# Shaping an antibody against a chitin-binding domain

The target was a chitin-binding type-2 domain-containing protein from Eumalacostraca, and the sequence used may represent just one domain of it.

Target sequence: MDRSAYYADTDNDCQIFHVCLPIEDDAGQIVETAHFSFICGNQTIFDQSTLTCNDEENALPCDEAKNFYDVINAEFGVLPEQ

The binder was an antibody Fv, made of heavy-chain and light-chain variable domains.

Starting design: VH: QVQLQESGPGLVKPSETLSLTCTVSGGSISSLGLYWGWIRQPPGKGLEWIGSIYYDGSTYYNPSLKSRVTISVDTSKNQFSLKMNSMTAADTAVYYCARLRVIGIFHRPFGKYDFFDYWGQGTLVTVSS VL: QSALTQPPSVSGAPGQRVAISCTGSSANIGEDMAVHWYQQLPRTAPKLLIYGNEFRRSGVPDRFSGSQSGTSASLVITGLQPEDEADYFCQSADSTLKAYVFGTGTKVTVL

Predicted structure:
Amino acid sequence: MDRSAYYADTDNDCQIFHVCLPIEDDAGQIVETAHFSFICGNQTIFDQSTLTCNDEENALPCDEAKNFYDVINAEFGVLPEQ
Amino acid sequence: QVQLQESGPGLVKPSETLSLTCTVSGGSISSLGLYWGWIRQPPGKGLEWIGSIYYDGSTYYNPSLKSRVTISVDTSKNQFSLKMNSMTAADTAVYYCARLRVIGIFHRPFGKYDFFDYWGQGTLVTVSS
Amino acid sequence: QSALTQPPSVSGAPGQRVAISCTGSSANIGEDMAVHWYQQLPRTAPKLLIYGNEFRRSGVPDRFSGSQSGTSASLVITGLQPEDEADYFCQSADSTLKAYVFGTGTKVTVL
Repeated sequence: MDRSAYYADTDNDCQIFHVCLPIEDDAGQIVETAHFSFICGNQTIFDQSTLTCNDEENALPCDEAKNFYDVINAEFGVLPEQ
Repeated sequence: QVQLQESGPGLVKPSETLSLTCTVSGGSISSLGLYWGWIRQPPGKGLEWIGSIYYDGSTYYNPSLKSRVTISVDTSKNQFSLKMNSMTAADTAVYYCARLRVIGIFHRPFGKYDFFDYWGQGTLVTVSS
Repeated sequence: QSALTQPPSVSGAPGQRVAISCTGSSANIGEDMAVHWYQQLPRTAPKLLIYGNEFRRSGVPDRFSGSQSGTSASLVITGLQPEDEADYFCQSADSTLKAYVFGTGTKVTVL
């Protein structure tokens, strides 16, 4: 089950993003959550709407990123309707 | 800053083909999650979506106009274009190009959070004999 | 072609509250389809105000707010200002038509 979550770091102008990954034991129980931080390349910011590093001119504005934290991250935790 | 600018003739004779180009500046047309659309507005009336294109060449058209509309993209010129055949007086309108933001990890259009975040200034096209 | 339904006009005095409705169907407004709102000042292009039912675009004053319930959405302007006099359009996608659909438009008049 993929419950990964991706967050633009709005306190750093979305130049950094964070990935939270659940870690499961052999029984499928989440025993901890790993946290990784990444820097987008030169002249790019993390675009919360696509979960990619994009040119700032094309990206979702950083101050709007929080509006999509829940919506975008829910796509990983919800199976497509049949 | 991203800007969109329509160009093309403002007068078209009945039965002829409208050809418009939108030039994008301040940002790349080749961007994930961004589609490029044409929308028109007859004088004093509402807005009608004509169609959209993704930079890979995938096109999507309003079903009511599909038979006479072609949208194309030229990524090397950072431009996209509209052709509309068989113009009539009912097609007189302001034509806008606009950037369509498609939210989601799969970039599939016609979704919950698809909206037009930048618009050109518009160009009036009059169909008159 | 389908359109979302809006009242043709609403009016209010400066400082007052006006609300604009946008009515559609289950194919274009609901849990699976959000509503977005545009302001069109006279002789200008539309400008995005609200997206995703309720989120303001950067730089839009907080006197603009949006909501959605059932197959309808609403744009509310509080503290109405003279510069708010414009046409307002709602927009969504239609899952049946596979098309983007706009509302019929509402002229807001500031008295």

Residues are numbered sequentially along each chain, not by an antibody convention. The site on the target combined strand and loop residues around Leu51, a loop carrying Glu57 and Asn58, helical residues between Asp63 and Glu75, and the loop beyond them. All structures and outcomes here came from computational prediction and assessment of the interface, not from measurement.

## CDR-H3 and the surface around target Glu75

Round 1 introduced heavy-chain p.Ile105Leu/p.Phe106Tyr. Ile105 had rested against target Leu51, Glu75 and Phe76, with a hydrogen bond from its backbone to Glu75, a residue that Phe106 only grazed. The pair scored above the starting design and became the current lead.

Leu105 kept those contacts and added target Thr50 and Ile72. Tyr106 lay against target Glu75 and Pro80 and hydrogen-bonded to the Val78 backbone. This broader fit probably outweighed losses elsewhere, including the salt bridge from heavy-chain Arg101 to target Asp47, though neither mutation could be credited alone.

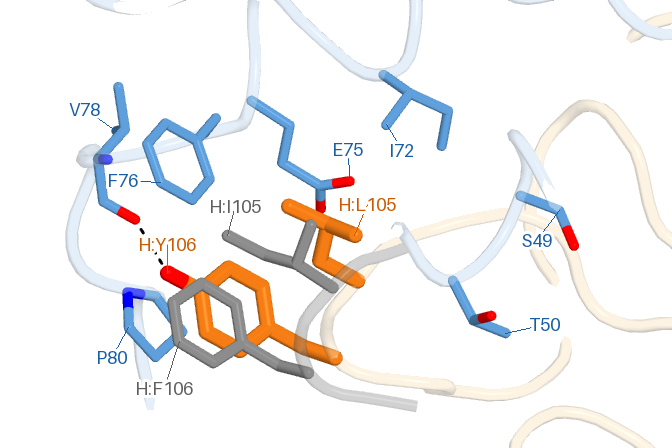
Heavy-chain p.Ile105Leu/p.Phe106Tyr is shown with old side chains in gray, new ones in orange, and target residues including Thr50, Ile72, Glu75 and Pro80 in blue. Only one of the repeated predictions is pictured each time, with dashes for its possible hydrogen bonds; the discussion ignores those that don't recur across predictions.

Round 2 made heavy-chain p.Leu105Ala, shortening the side chain that touched target Thr50, Leu51, Ile72, Glu75 and Phe76. It scored below the current lead. Alanine retained the backbone hydrogen bond to target Glu75 but none of the packing, suggesting that this largely nonpolar patch needed a larger side chain to cover it.

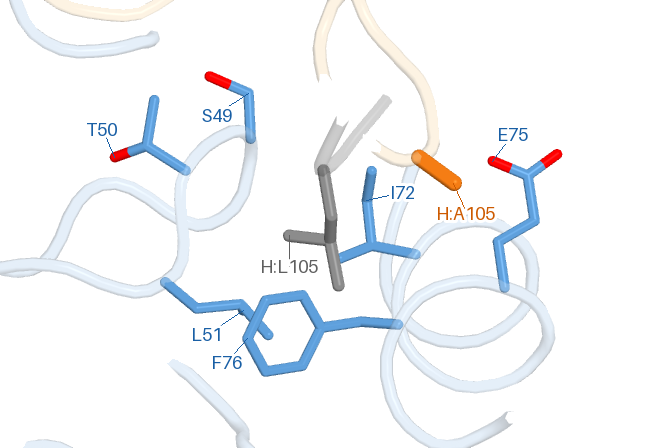
Heavy-chain p.Leu105Ala is shown with target Thr50, Leu51, Ile72, Glu75 and Phe76.

## The target's Asn58 loop and helical face

Round 3 combined heavy-chain p.Arg99His with light-chain p.Arg56Phe. Arg99 had hydrogen-bonded to the backbone of target Glu57, while Arg56 just brushed target Glu64. The design came out behind in the prediction. Both new residues made only marginal contact, and histidine was probably too short to replace arginine's bond, although the light-chain mutation may also have contributed.

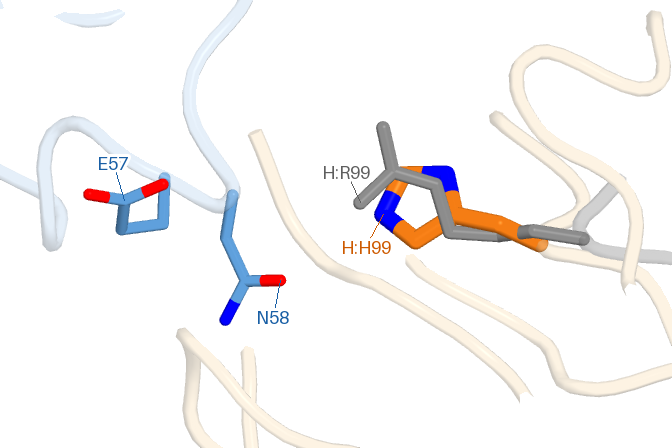
Heavy-chain p.Arg99His is shown beside target Glu57 and Asn58.

Round 4 tried heavy-chain p.Arg99Gln/p.Leu105Phe, changing the arginine bonded to target Glu57 and the leucine in the patch around target Leu51. It scored below the current lead. Gln99 made no lasting contact, and Phe105 kept target Leu51, Glu75 and Phe76 but missed Thr50 and Ile72. Either the lost bond or the ring's different shape could have been responsible.

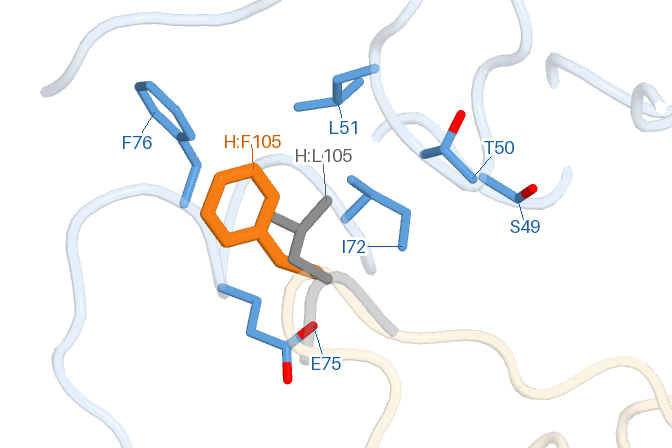
Heavy-chain p.Leu105Phe is shown among target Thr50, Leu51, Ile72, Glu75 and Phe76.

In round 5, heavy-chain p.Leu34Tyr/p.Arg99Asn replaced a leucine lying against target Asn58 and the arginine bonded to target Glu57. The prediction put this pair behind. Tyr34 stayed against Asn58 and added a hydrogen bond to its backbone, but Asn99 held no steady contact and neighboring residues lost packing. The added bond apparently did not make up for these losses.

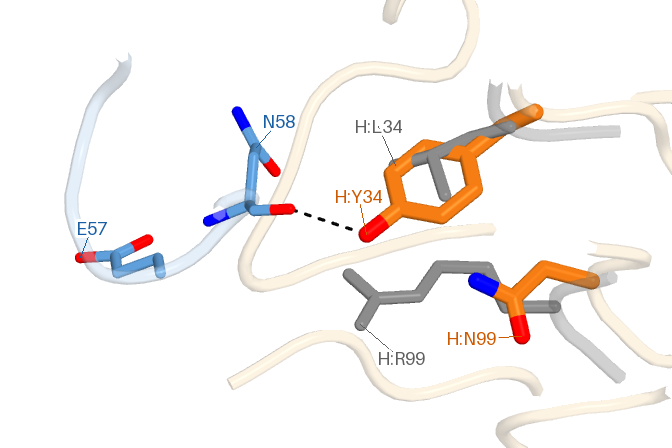
Heavy-chain p.Leu34Tyr/p.Arg99Asn is shown with target Glu57 and Asn58.

Round 6 introduced heavy-chain p.Leu34Phe/p.Tyr113Lys. Leu34 had touched target Asn58, and Tyr113 had covered target Phe68 and Val71. The variant scored below the current lead. Phe34 only skimmed the target, heavy-chain Ser31 lost its hold on Asn58, and Lys113 kept only Val71. Disturbance at the loop and lost aromatic packing were both plausible causes.

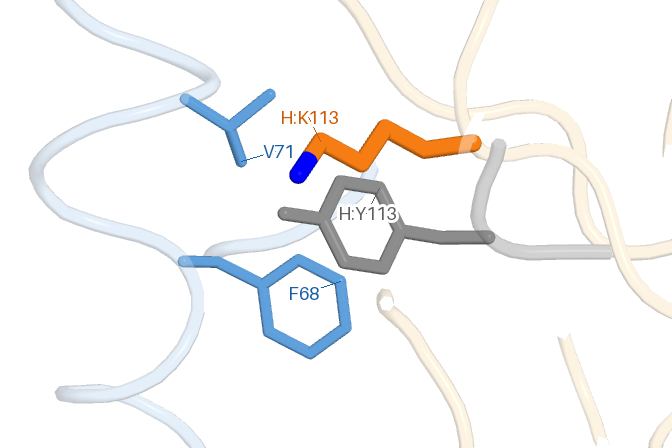
Heavy-chain p.Tyr113Lys is shown facing target Phe68 and Val71.

Round 7 changed the same partners of target Asn58, Phe68 and Val71 with heavy-chain p.Leu34Val/p.Tyr113Arg. It came out behind in the prediction. Val34 had no stable contact, heavy-chain Arg99 lost its bond to target Glu57, and Arg113 retained only Val71. Like lysine, arginine seemed a poor substitute for a ring against Phe68, though neither was tested alone.

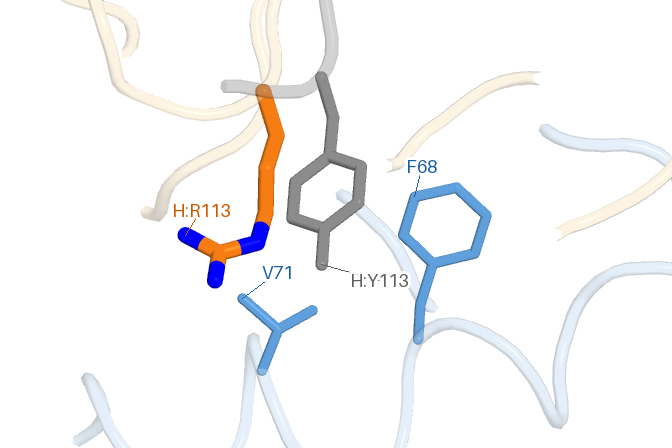
Heavy-chain p.Tyr113Arg is shown facing target Phe68 and Val71.

Round 8 made light-chain p.Phe55Tyr, adding a hydroxyl to the ring that leaned on target Asn67. It scored about level with the current lead and was not carried forward. Tyrosine made the same contact, so the hydroxyl appeared to add little.

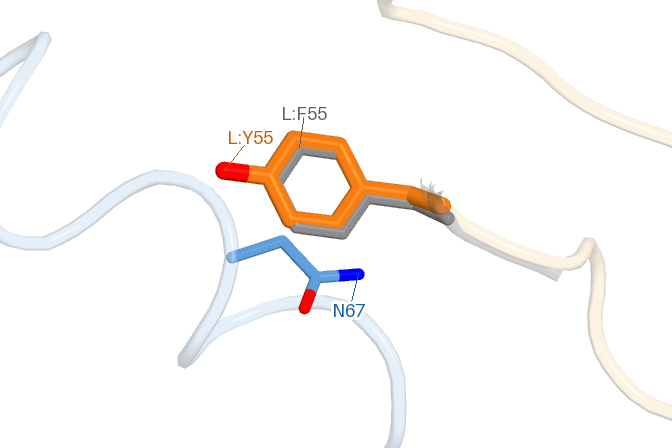
Light-chain p.Phe55Tyr is shown beside target Asn67.

## CDR-H3 between target Ser49 and Leu60

Round 9 tested heavy-chain p.Gly104Ala at a glycine that lightly touched target Ser49, Ile72 and Glu75. The result fell below the current lead. Ala104 only grazed Glu75, while heavy-chain Leu105 lost target Thr50 and Ile72, and heavy-chain Tyr106 lost Glu75. Glycine's small size or backbone freedom probably helped seat its neighbors.

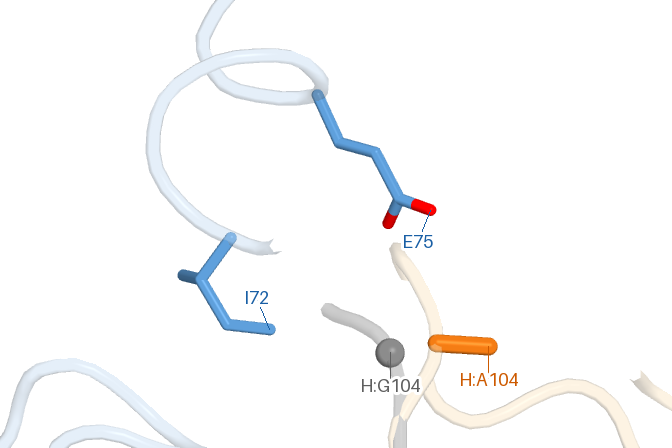
Heavy-chain p.Gly104Ala is shown near target Ile72 and Glu75.

Round 10 introduced heavy-chain p.Arg101Phe. The arginine had hydrogen-bonded to the backbones of target Asn58 and Ala59 and lain along Leu60. The mutation came out behind in the prediction. Phe101 packed against Ala59 and Leu60, but its ring could not donate those hydrogen bonds, which likely accounted for the drop.

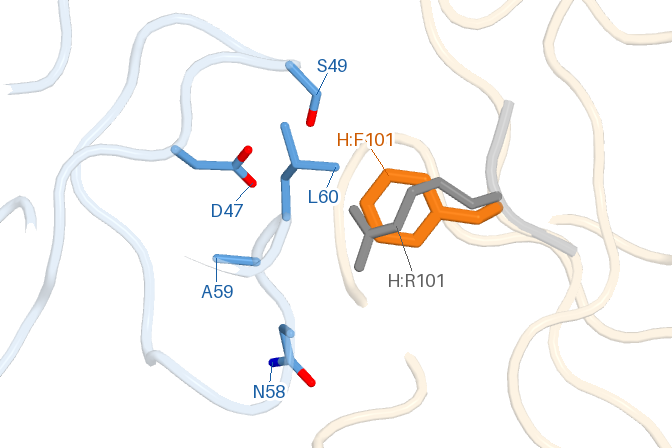
Heavy-chain p.Arg101Phe is shown with target Asp47, Asn58, Ala59 and Leu60.

## The light chain and target Glu64

Round 11 made light-chain p.Tyr51Arg/p.Ser58Tyr. Tyr51 had hydrogen-bonded to target Glu64 and Asn67 and pressed against Glu64 and Phe68, while Ser58 had bonded to target Asp63 and Glu64. The pair scored far below the current lead. Arg51 formed a salt bridge with Glu64 but lost Asn67 and Phe68, and Tyr58 scarcely met the two acids. One charge pair apparently could not replace the ring's packing and the hydroxyls' bonds.

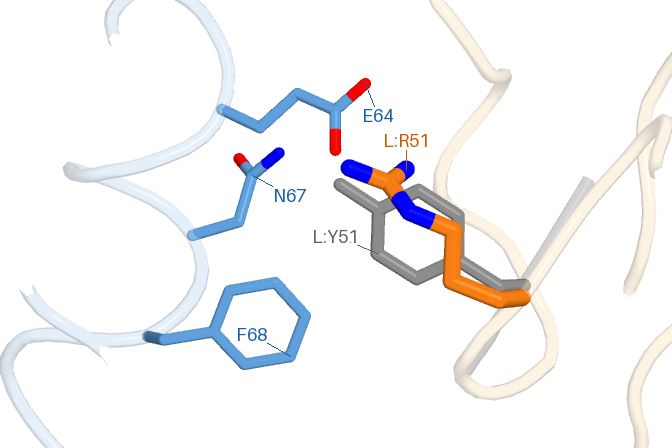
Light-chain p.Tyr51Arg is shown with target Glu64, Asn67 and Phe68.

Round 12 joined heavy-chain p.Arg108Phe to light-chain p.Tyr51Lys. Arg108 had bonded to the backbone of target Glu81, and Tyr51 had spanned target Glu64, Asn67 and Phe68. This design came out behind. Phe108 traded its hydrogen bond for packing against target Pro80 and Gln82, while Lys51 held only Glu64, through packing and a salt bridge. Tyrosine's wider coverage again seemed preferable, although the heavy-chain mutation may have shared the cost.

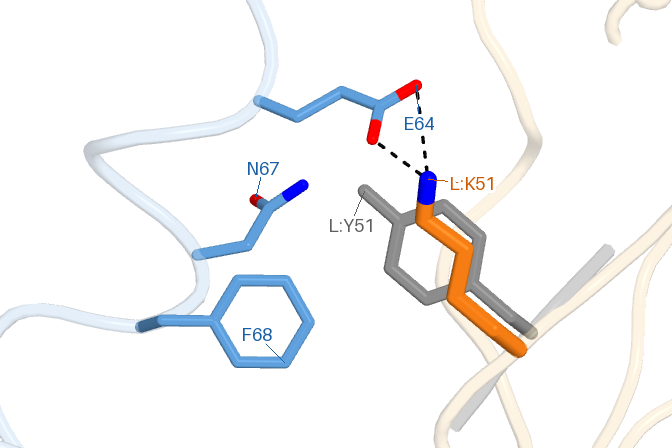
Light-chain p.Tyr51Lys is shown with target Glu64, Asn67 and Phe68.

## The heavy-chain loops across the site

Round 13 tried heavy-chain p.Ser31Asn, where serine had both touched and hydrogen-bonded to target Asn58. The prediction was essentially unchanged, and the current lead stayed. Asn31 still lay against Asn58 but bonded to target Asn54 instead, apparently an even exchange.

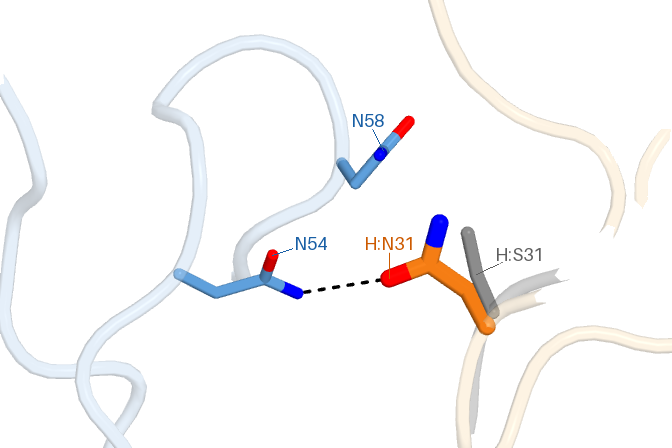
Heavy-chain p.Ser31Asn is shown with target Asn54 and Asn58.

In round 14, heavy-chain p.Tyr106Arg replaced the tyrosine that contacted target Glu75 and Pro80 and bonded to the Val78 backbone. It scored roughly even with the current lead and was not adopted. Arg106 gave up Glu75 but preserved the other interactions, suggesting that reach and a hydrogen-bond donor mattered more here than an aromatic ring.

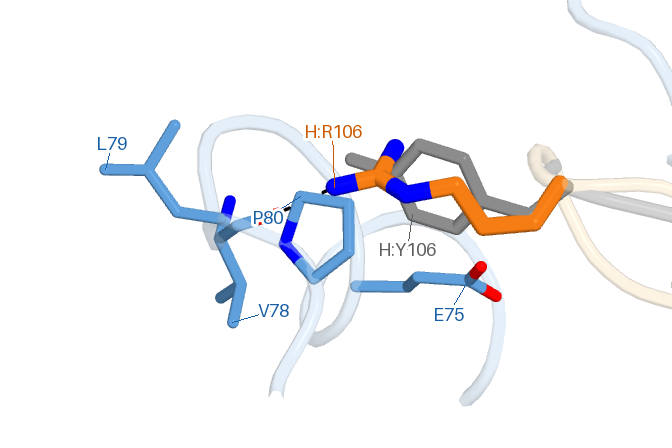
Heavy-chain p.Tyr106Arg is shown with target Glu75, Val78, Leu79 and Pro80.

Round 15 introduced heavy-chain p.Arg101Asn/p.Gly104Pro. Arg101 had engaged target Asn58, Ala59 and Leu60, and Gly104 had brushed target Ser49, Ile72 and Glu75. The pair came out far behind. The antibody could not be placed reliably on the target, leaving no contacts to interpret. Shortening the arginine, constraining the loop with proline, or both may have been responsible.

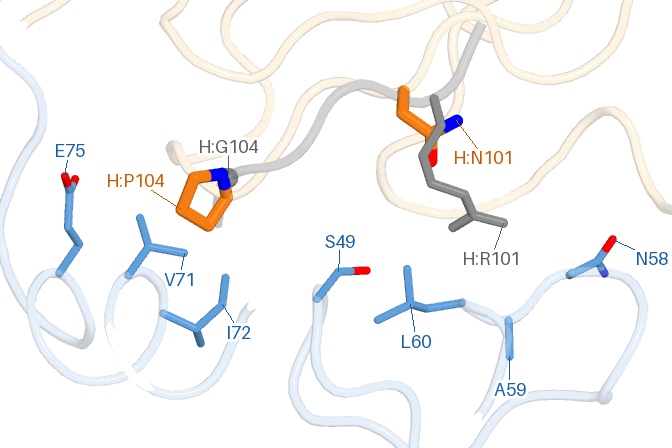
Heavy-chain p.Arg101Asn/p.Gly104Pro is shown with target Ser49, Asn58, Ala59, Leu60, Ile72 and Glu75.

Round 16 made heavy-chain p.Leu34Gln/p.Tyr106Ser, altering the leucine at target Asn58 and the tyrosine at target Glu75, Val78 and Pro80. It scored below the current lead. Gln34 bonded to the Asn58 backbone, but heavy-chain Arg99 lost its bond to target Glu57. Ser106 kept only Pro80, probably being too short to reach Val78. Either change could have caused the decline.

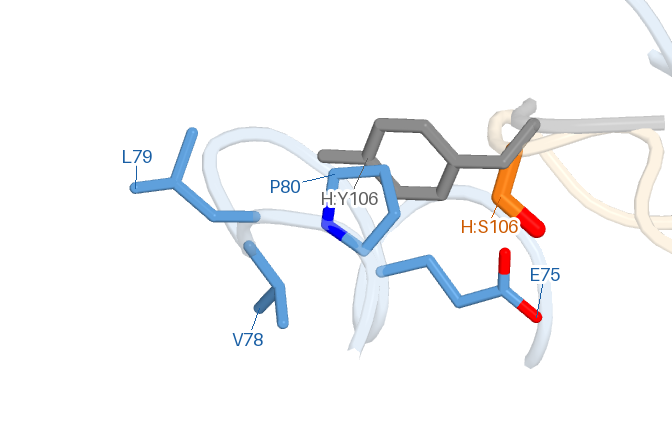
Heavy-chain p.Tyr106Ser is shown with target Glu75, Val78, Leu79 and Pro80.

Round 17 tested heavy-chain p.Phe115Tyr at a residue with no consistent target contact. It came out ahead in the prediction and became the current lead. Tyr115 made only glancing contact with target Leu60, Glu64 and Phe68, while light-chain Tyr51 and Ser58 lost their hydrogen bonds to Glu64. These contacts did not explain the gain.

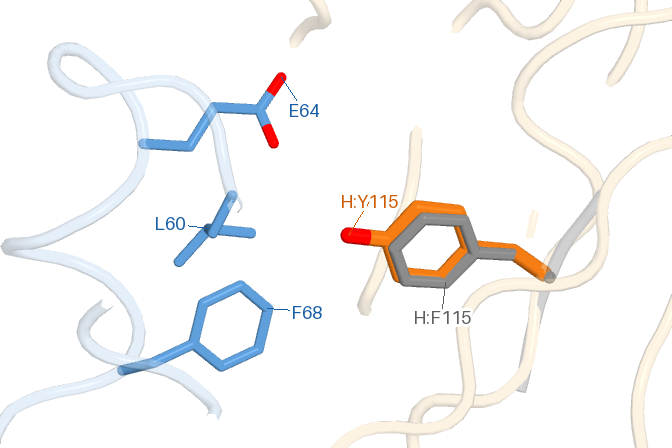
Heavy-chain p.Phe115Tyr is shown near target Leu60, Glu64 and Phe68.

Round 18 made heavy-chain p.Arg101Pro, replacing the arginine that bonded to the target's Asn58 and Ala59 backbones and rested on Leu60. It scored far below the current lead, and no dependable arrangement of the complex emerged. Proline could not supply arginine's hydrogen bonds and may also have distorted CDR-H3.

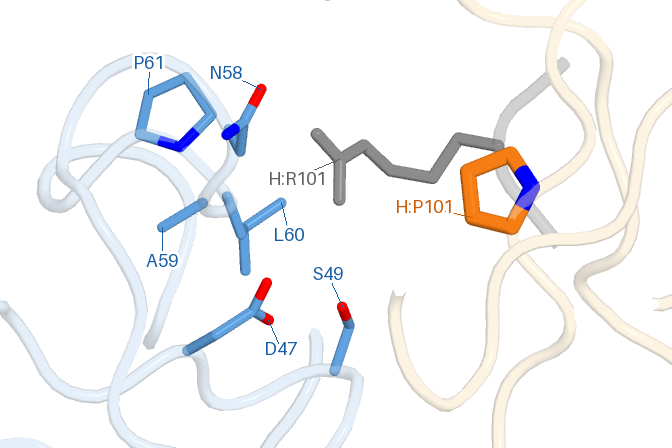
Heavy-chain p.Arg101Pro is shown with target Asp47, Asn58, Ala59, Leu60 and Pro61.

## The interface as a whole

The best design was the one from round 17, carrying heavy-chain p.Ile105Leu/p.Phe106Tyr/p.Phe115Tyr and an unchanged light chain. It scored far above the starting design, and its interface was predicted with moderate confidence.

Final design: VH: QVQLQESGPGLVKPSETLSLTCTVSGGSISSLGLYWGWIRQPPGKGLEWIGSIYYDGSTYYNPSLKSRVTISVDTSKNQFSLKMNSMTAADTAVYYCARLRVIGLYHRPFGKYDYFDYWGQGTLVTVSS VL: QSALTQPPSVSGAPGQRVAISCTGSSANIGEDMAVHWYQQLPRTAPKLLIYGNEFRRSGVPDRFSGSQSGTSASLVITGLQPEDEADYFCQSADSTLKAYVFGTGTKVTVL

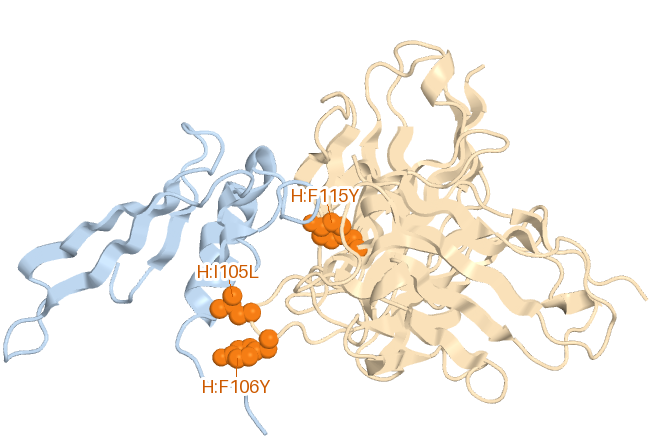
The whole final complex is shown with the target in pale blue, the binder in pale orange, and side chains that differ from the start as orange spheres.

In heavy-chain CDR-H3, the predictions favored leucine at 105 to cover the target's Leu51, Ile72 and Phe76 patch, with glycine beside it at 104. Alanine was unfavorable at either position. They favored a long hydrogen-bond donor at 106, tyrosine or arginine, to reach the target's Val78 backbone. They also preferred tyrosine to phenylalanine at 115, for reasons that remained unclear.

Along the target backbone from Glu57 to Ala59, the predictions favored arginine at heavy-chain 101 and, less certainly, at 99, with leucine at heavy-chain 34. Against target Phe68, they favored tyrosine at heavy-chain 113 and light-chain 51. Apart from Arg101, these preferences rested on paired mutations. Heavy-chain 31 and light-chain 55 tolerated conservative changes.

The designs predicted to fare worst put proline into CDR-H3 or replaced light-chain Tyr51 and Ser58 together. Although the site was acidic, the predictions also argued against trading the rings on target Phe68 for positive charges, even where a salt bridge formed.